Scientist: The target is a TonB-dependent receptor from Bacteroidia, possibly a single domain of it: MRTFLIATIAMMLTISASATEKEKNTTVSESESSSVMVISGTITDSLTGEPLAGVEVQIEGAGVKSYTNFDGNFTFKDLTPGEYKLVTSYISYDKATEPLILNERETKVKIELENSK

The starting minibinder is: DDDDDEEDLKELEEILEHNLDFLSQILEEIRAALNKASAGQRAAVAAKFASPRSVRALRRFLARNFRERQRILERYLSQ

Predicted starting complex, target first:
């Protein structure tokens, strides 16, 4: 009965356990070339303030999608500097467009959605 | 018989696709987190995704989507 779950965990364990004692191939205190920008944010109901899970967020300029998690948070990584528009889509809510300018490594945004009725 | 029915069916399809894409993303986030976790950290990662808070959020999401699907279906069947 639990053979499928155990098999899945065992497969992950075999790969991870073999690599647990890894040499320090990664530099820890050297400067890294940080390459890309991150957008993160929170989406809530405008009336109740409730975090909304499962909201589709699409970046119009970059052609990528993400969905809010159970805390109402979303993240886009590996973005270049520039201007973007976030377009939200959620069942029973009005779409929202949020213009953003990415000029820092991380940009945080708060979006409030209005229920369509 | 055409335009209204087609729009309702398309709306139902979009809801289903949205749900599947969201759930797929959640599952991928869990898979990625477990792959990154050491053997000692896997239980903590799993507990995060099975927390009462996460379960409530998922139930609210599904309930909202179920109500909307029922609304569209009732409209479709009444015509």
């Amino acid at each position: 009965m639990r053979t499928f779950l155990i098999a899945t965990i065992a497969m992950m364990l075999t790969i991870s356990a073999s690599a647990t004692e890894k040499e320090k191939n990664t530099t820890v205190s050297e400067s890294e070339s940080s390459s890309v920008m991150v957008i993160s944010g929170t989406i809530t109901d405008s009336l109740t303030g409730e975090p909304l899970a499962g909201v589709e967020v699409q970046i119009e300029g970059a052609g990528v999608k993400s969905y809010t998690n159970f805390d109402g948070n979303f993240t886009f990584k590996d973005l270049t500097p520039g201007e973007y528009k976030l377009v939200t889509s959620y069942i029973s809510y009005d779409k929202a467009t949020e213009p953003l300018i990415l000029n820092e490594r991380e940009t945080k945004v708060k979006i409030e959605l209005e229920n369509s009725k | 018989d055409d335009d209204d029915d087609e729009e309702d069916l398309k709306e139902l399809e979009e809801i289903l696709e949205h749900n599947l894409d969201f759930l797929s993303q959640i599952l991928e986030e869990i898979r990625a987190a477990l792959n990154k976790a050491s053997a000692g950290q896997r239980a903590a990662v799993a507990a995060k995704f099975a927390s009462p808070r996460s379960v409530r959020a998922l139930r609210r999401f599904l309930a909202r989507n179920f109500r909307e699907r029922q609304r569209i279906l009732e409209r479709y069947l009444s015509q």

Colleague: Every structure here, like every gain, loss or lack of change, is a computational estimate rather than a measurement.

Scientist: The first trial makes F61R and E68T in the binder's helix 3. What happens?

Colleague: Predicted affinity decreases sharply. Binder Phe61 originally rests against target Gly54 and Tyr90, and binder Glu68 against target Ile91, but the variant has no reliable placement. A charged arginine may suit the phenyl ring's niche poorly, though either substitution could be responsible. The starting sequence remains the working design.

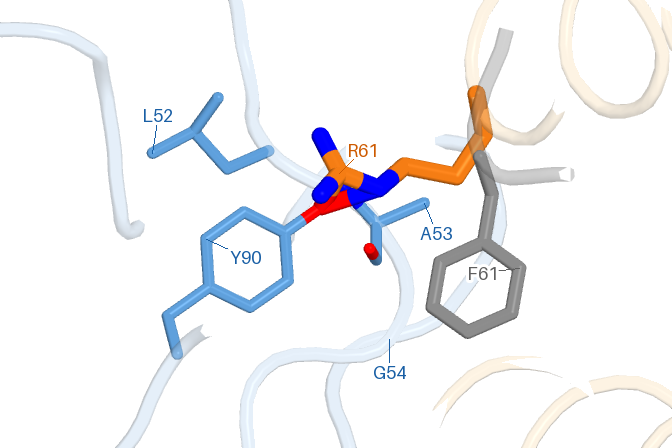
F61R near target Leu52, Ala53, Gly54 and Tyr90, with the old side chain gray, the new one orange and target residues blue. Throughout, dashed lines are the polar contacts of just the one model drawn; some don't hold up in repeat predictions, and the text doesn't count them.

Scientist: What about E68R alone?

Colleague: It is expected to reduce affinity and is dropped. Binder Glu68 lies against target Ile91, whereas with arginine the binding geometry becomes uncertain. The extra length or reversed charge may be unwelcome, but the contacts don't say which.

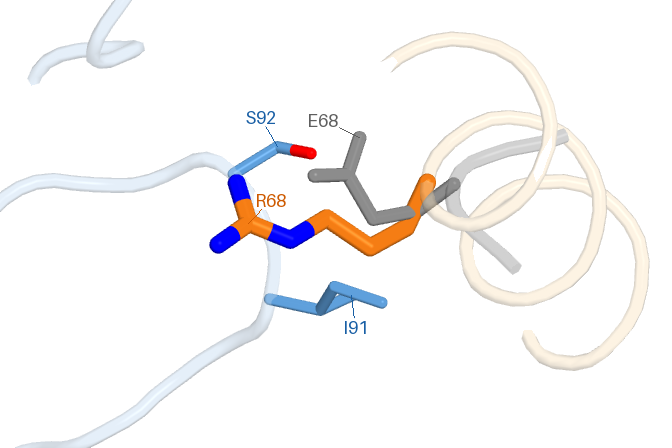
E68R laid onto the earlier design's pose, with target Ile91 and Ser92.

Scientist: And D21G in helix 1, with R53K and S54N in helix 3?

Colleague: Together they are expected to enhance affinity, and all three enter the working design. Binder Arg53 only grazes target Asp71, while Lys53 forms a salt bridge with it. Binder Asn54 sits against target Phe70, as the serine does. Gly21 gives up the aspartate's hydrogen bond and nearly all its contact with target Tyr67. The new charge pair plausibly outweighs that loss, though no substitution is isolated.

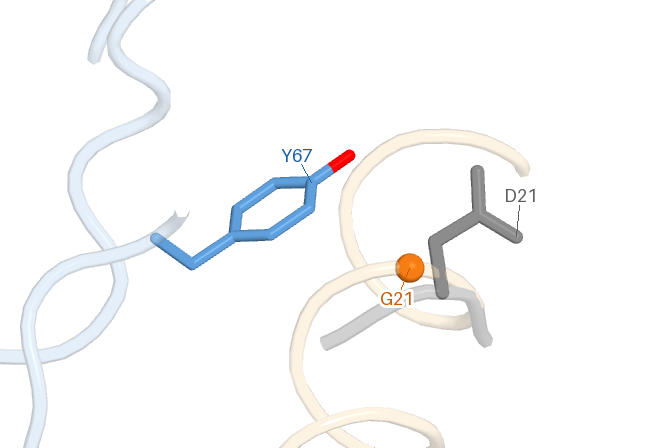
D21G beside target Tyr67, with the old binder laid onto the new pose.

Scientist: How do R60H and F61N, neighbors in helix 3, fare?

Colleague: They are predicted to destabilize the complex severely. Binder Arg60 pairs with target Glu50, and binder Phe61 covers target Gly54 and Tyr90. The variant cannot be placed with confidence. A mostly neutral histidine probably cannot maintain the salt bridge, and asparagine offers little nonpolar surface. Neither is kept.

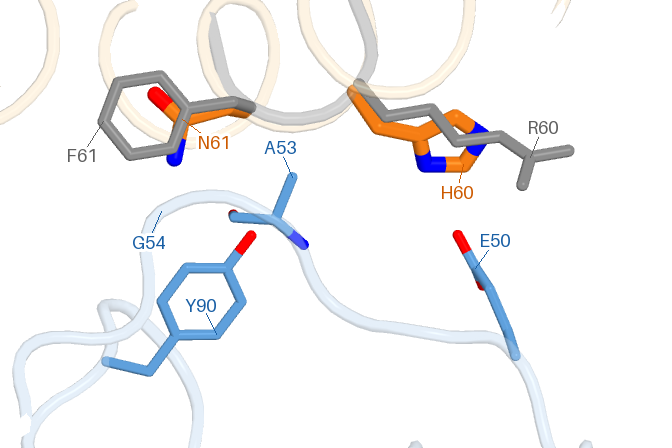
F61N and R60H laid onto the earlier pose, with target Glu50, Ala53, Gly54 and Tyr90.

Scientist: What of L9R in helix 1, plus N54G and A57L in helix 3?

Colleague: That set is computed to be highly unfavorable and is discarded. Binder Leu9 has no lasting target contact, but Asn54 and Ala57 both touch the target's Phe70. No trustworthy arrangement emerges afterward. Glycine might loosen the helix, and leucine might crowd the ring.

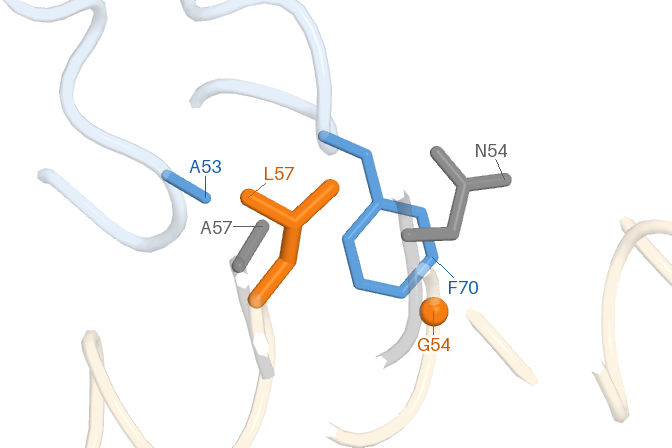
A57L and N54G laid onto the earlier pose, with target Ala53 and Phe70.

Scientist: Suppose F22N in helix 1 accompanies Y76F in helix 3.

Colleague: Predicted affinity decreases greatly, so the working design stands. Binder Phe22 lies across target Ala53, Gly54 and Tyr67, while binder Tyr76 makes no persistent contact. The variant's position is unresolved. Losing an aromatic face over those small target residues is the likelier cause, although Y76F is not tested separately.

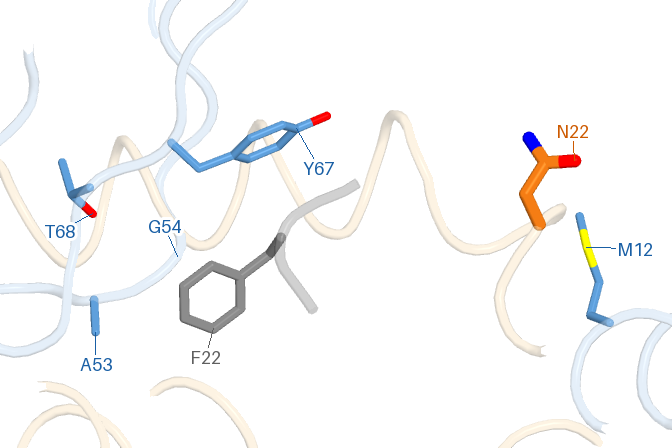
F22N laid onto the earlier pose, with target residues including Ala53, Gly54 and Tyr67.

Scientist: What does A57W do by itself?

Colleague: It is expected to hurt and is not retained. Binder Ala57 puts just a methyl group against target Phe70, and with tryptophan there is no dependable docking. The inference is that this spot lacks room for a large ring.

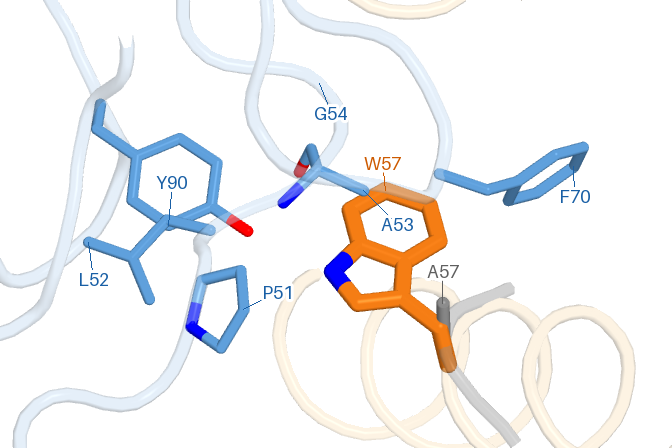
A57W laid onto the earlier pose, with target residues including Ala53, Phe70 and Tyr90.

Scientist: And K48D, in helix 2?

Colleague: Predicted affinity is essentially unchanged. The binder shifts, but neither its lysine nor the replacement aspartate holds a target contact, which may be why the charge reversal is tolerated. Lys48 stays.

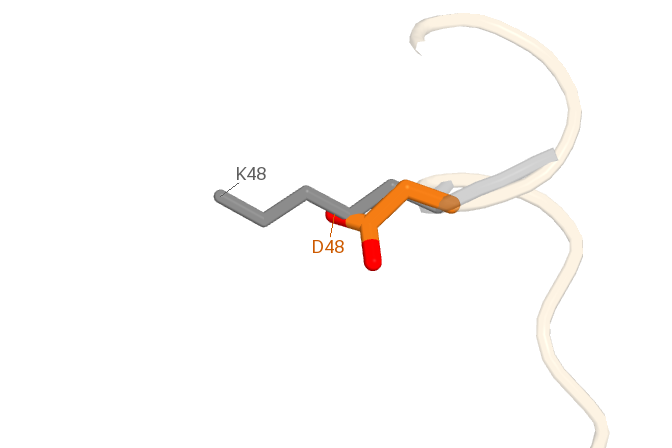
K48D with the old binder laid onto the new pose and no target residue close enough to draw.

Scientist: Another trial pairs Q25L in helix 1 with N54Y. How does it compare?

Colleague: It is predicted to destabilize the complex substantially and is set aside. Binder Gln25 leans on target Tyr67 and hydrogen-bonds to its backbone, a bond leucine's side chain cannot make. Replacing binder Asn54 with tyrosine also adds bulk beside target Phe70. Either could explain why the variant finds no convincing fit.

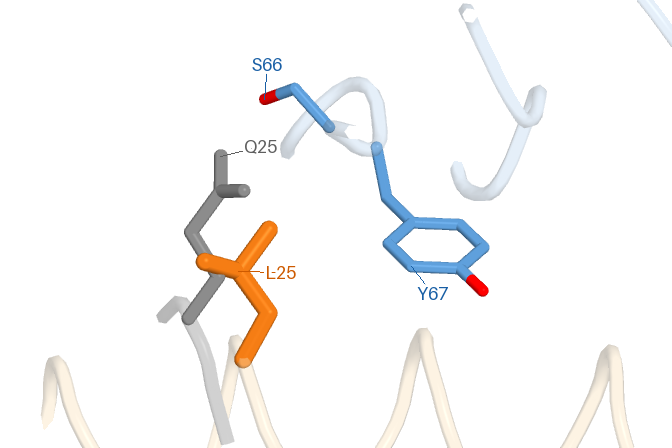
Q25L with target Ser66 and Tyr67.

Scientist: What follows from L16Q in helix 1?

Colleague: Predicted affinity increases, and Gln16 joins the working design. Neither side chain touches the target consistently, so direct contacts don't explain the gain. The binder does settle differently, suggesting an indirect effect.

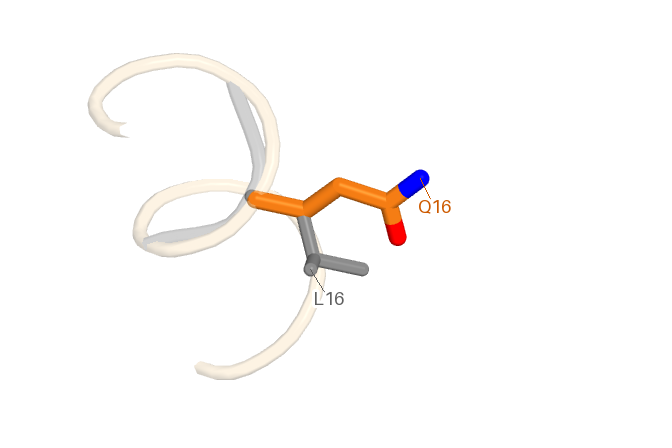
L16Q with the old binder laid onto the new pose and no target residue within drawing range.

Scientist: How about R42H in helix 2, with R60A and R64Y in helix 3?

Colleague: They are expected to reduce affinity markedly, and none carries forward. Binder Ala60 loses the arginine's salt bridge to target Glu50. Binder Arg64 hydrogen-bonds to target Tyr90 and lies along Tyr90 and Ile91, whereas Tyr64 meets target Ser92 in a shifted complex. Binder position 42 has no steady contact either way, so the helix 3 losses seem the more probable cause.

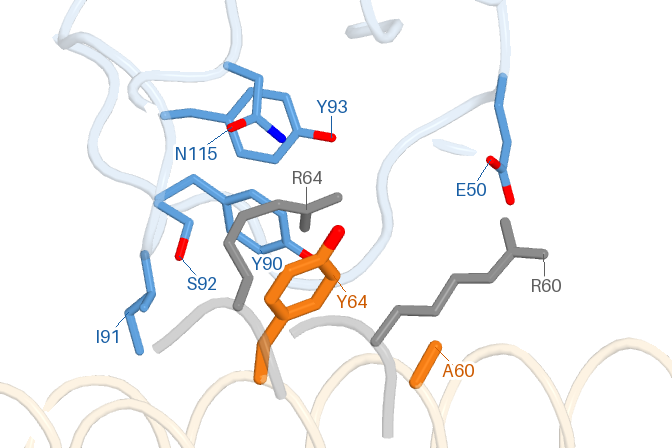
R64Y and R60A with target residues including Glu50, Tyr90, Ile91 and Ser92.

Scientist: And I15V and F22M in helix 1, together with A57S?

Colleague: The combination is computed to be strongly unfavorable and is rejected. Beforehand, binder Ile15 meets target Ile91, Phe22 covers target Ala53, Gly54 and Tyr67, and Ala57 touches target Phe70. The new contacts are too uncertain to describe. Valine is shorter, methionine lacks a flat ring and serine is more polar, so each could erode nonpolar packing.

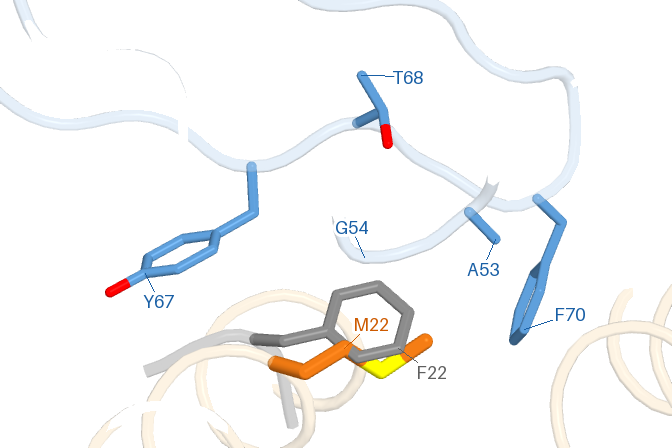
F22M laid onto the earlier pose, with target residues including Ala53, Gly54 and Tyr67.

Scientist: What does K48D do now that the binder carries Gln16?

Colleague: It is again computed to be about neutral. The binder moves, yet neither side chain engages the target steadily. The working design keeps Lys48.

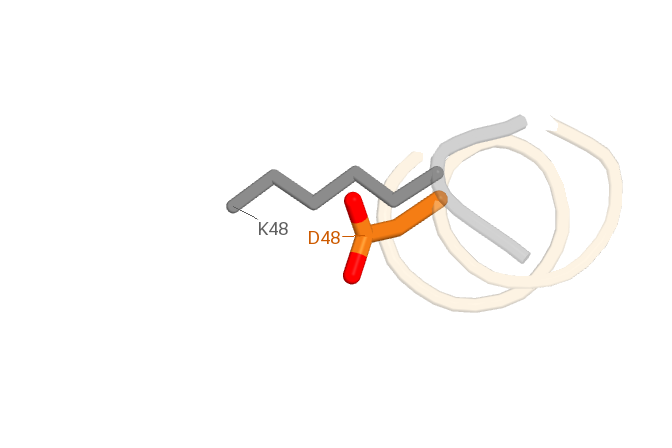
K48D, with no target residue near enough to show.

Scientist: Take K53V, N54Y and R64Y, all in helix 3.

Colleague: These are expected to hurt considerably and are left out. Valine cannot reproduce binder Lys53's salt bridge to target Asp71. The tyrosines replace binder Asn54, beside target Phe70, and Arg64, against target Tyr90 and Ile91. No clear binding mode results. Both tyrosine substitutions appear in earlier unfavorable sets, but never alone.

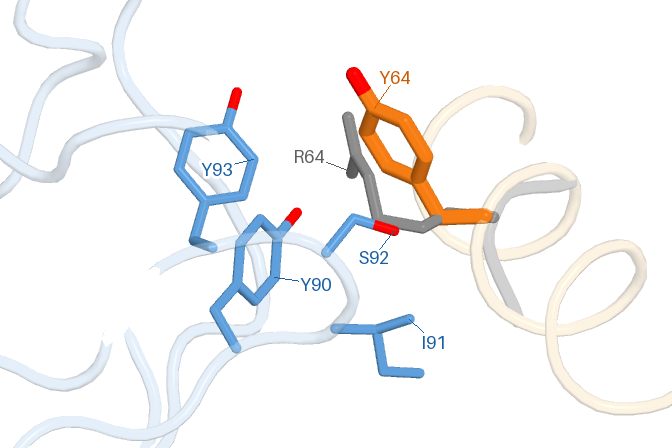
R64Y laid onto the earlier pose, with target Tyr90, Ile91, Ser92 and Tyr93.

Scientist: What happens with Q16R and I30Y in helix 1?

Colleague: They are predicted to stabilize the complex, and both enter the working design. The binder repositions, but neither site has a sustained target contact before or after. The contacts leave this gain unexplained.

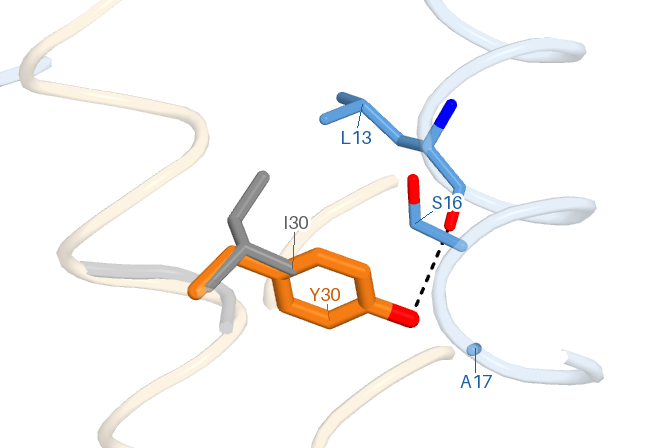
I30Y with target Leu13, Ser16 and Ala17, the old binder laid onto the new pose.

Scientist: And E29D and L34Y in helix 1, with N65V in helix 3?

Colleague: This set is expected to help and is adopted. Binder Glu29 just brushes target Asn69, while Asp29 has no stable contact, nor does either residue at binder position 34. Binder Val65 presses against target Ile91, as Asn65 does, and its nonpolar side chain may match isoleucine better. That is only an inference, since the substitutions arrive together. The binder also shifts, and its Arg64 loses the hydrogen bond to target Tyr90.

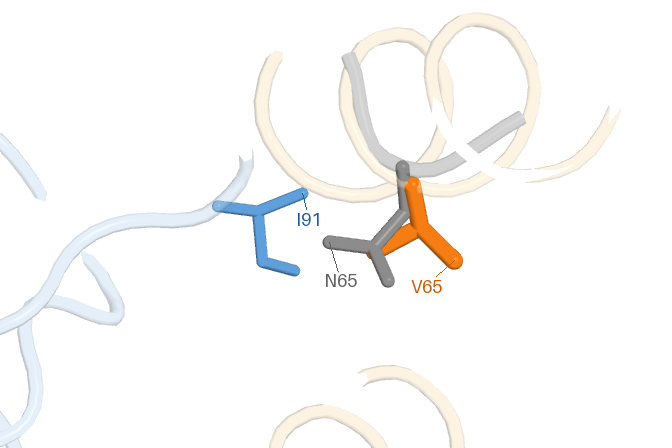
N65V beside target Ile91, with the old binder laid onto the new pose.

Scientist: Which design is best overall?

Colleague: The one from that trial, with a confidently modelled interface and predicted affinity far above the start. It carries L16R (by way of glutamine), D21G, E29D, I30Y, L34Y, R53K, S54N and N65V: DDDDDEEDLKELEEIREHNLGFLSQILEDYRAAYNKASAGQRAAVAAKFASPKNVRALRRFLARVFRERQRILERYLSQ

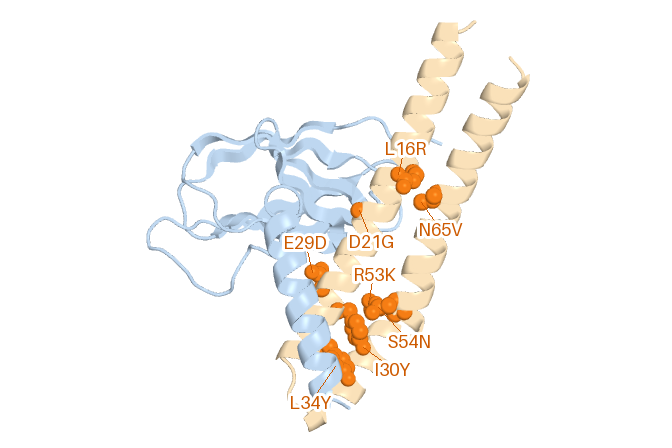
The whole final complex, with the target pale blue, the binder pale orange and side chains that differ from the start as orange spheres.

Scientist: So what does this target want from a binder?

Colleague: The predictions favor close nonpolar packing supported by polar anchors. Aromatic rings at binder positions 22 and 61 cover target Gly54 and reach target Tyr67 and Tyr90, respectively. Target Phe70 is surrounded by binder Ile26, Phe49, Asn54, Ala57 and Leu58, with compact side chains preferred at 54 and 57. Target Ile91 receives binder His18, Phe61, Arg64, Val65 and Glu68.

For anchors, the favored design uses binder His18 and Gln25 to hydrogen-bond to the backbone of target Gly54 and Tyr67, respectively. Positive side chains at binder positions 53 and 60 pair with target Asp71 and Glu50.

The clearest things to avoid are tryptophan at binder position 57 and arginine at 68, each predicted to be unfavorable alone. With less certainty, because the substitutions come in groups, the predictions also disfavor replacing binder Phe22 or Phe61, removing the salt bridges or the Gln25 hydrogen bond, and putting tyrosine at 54 or 64.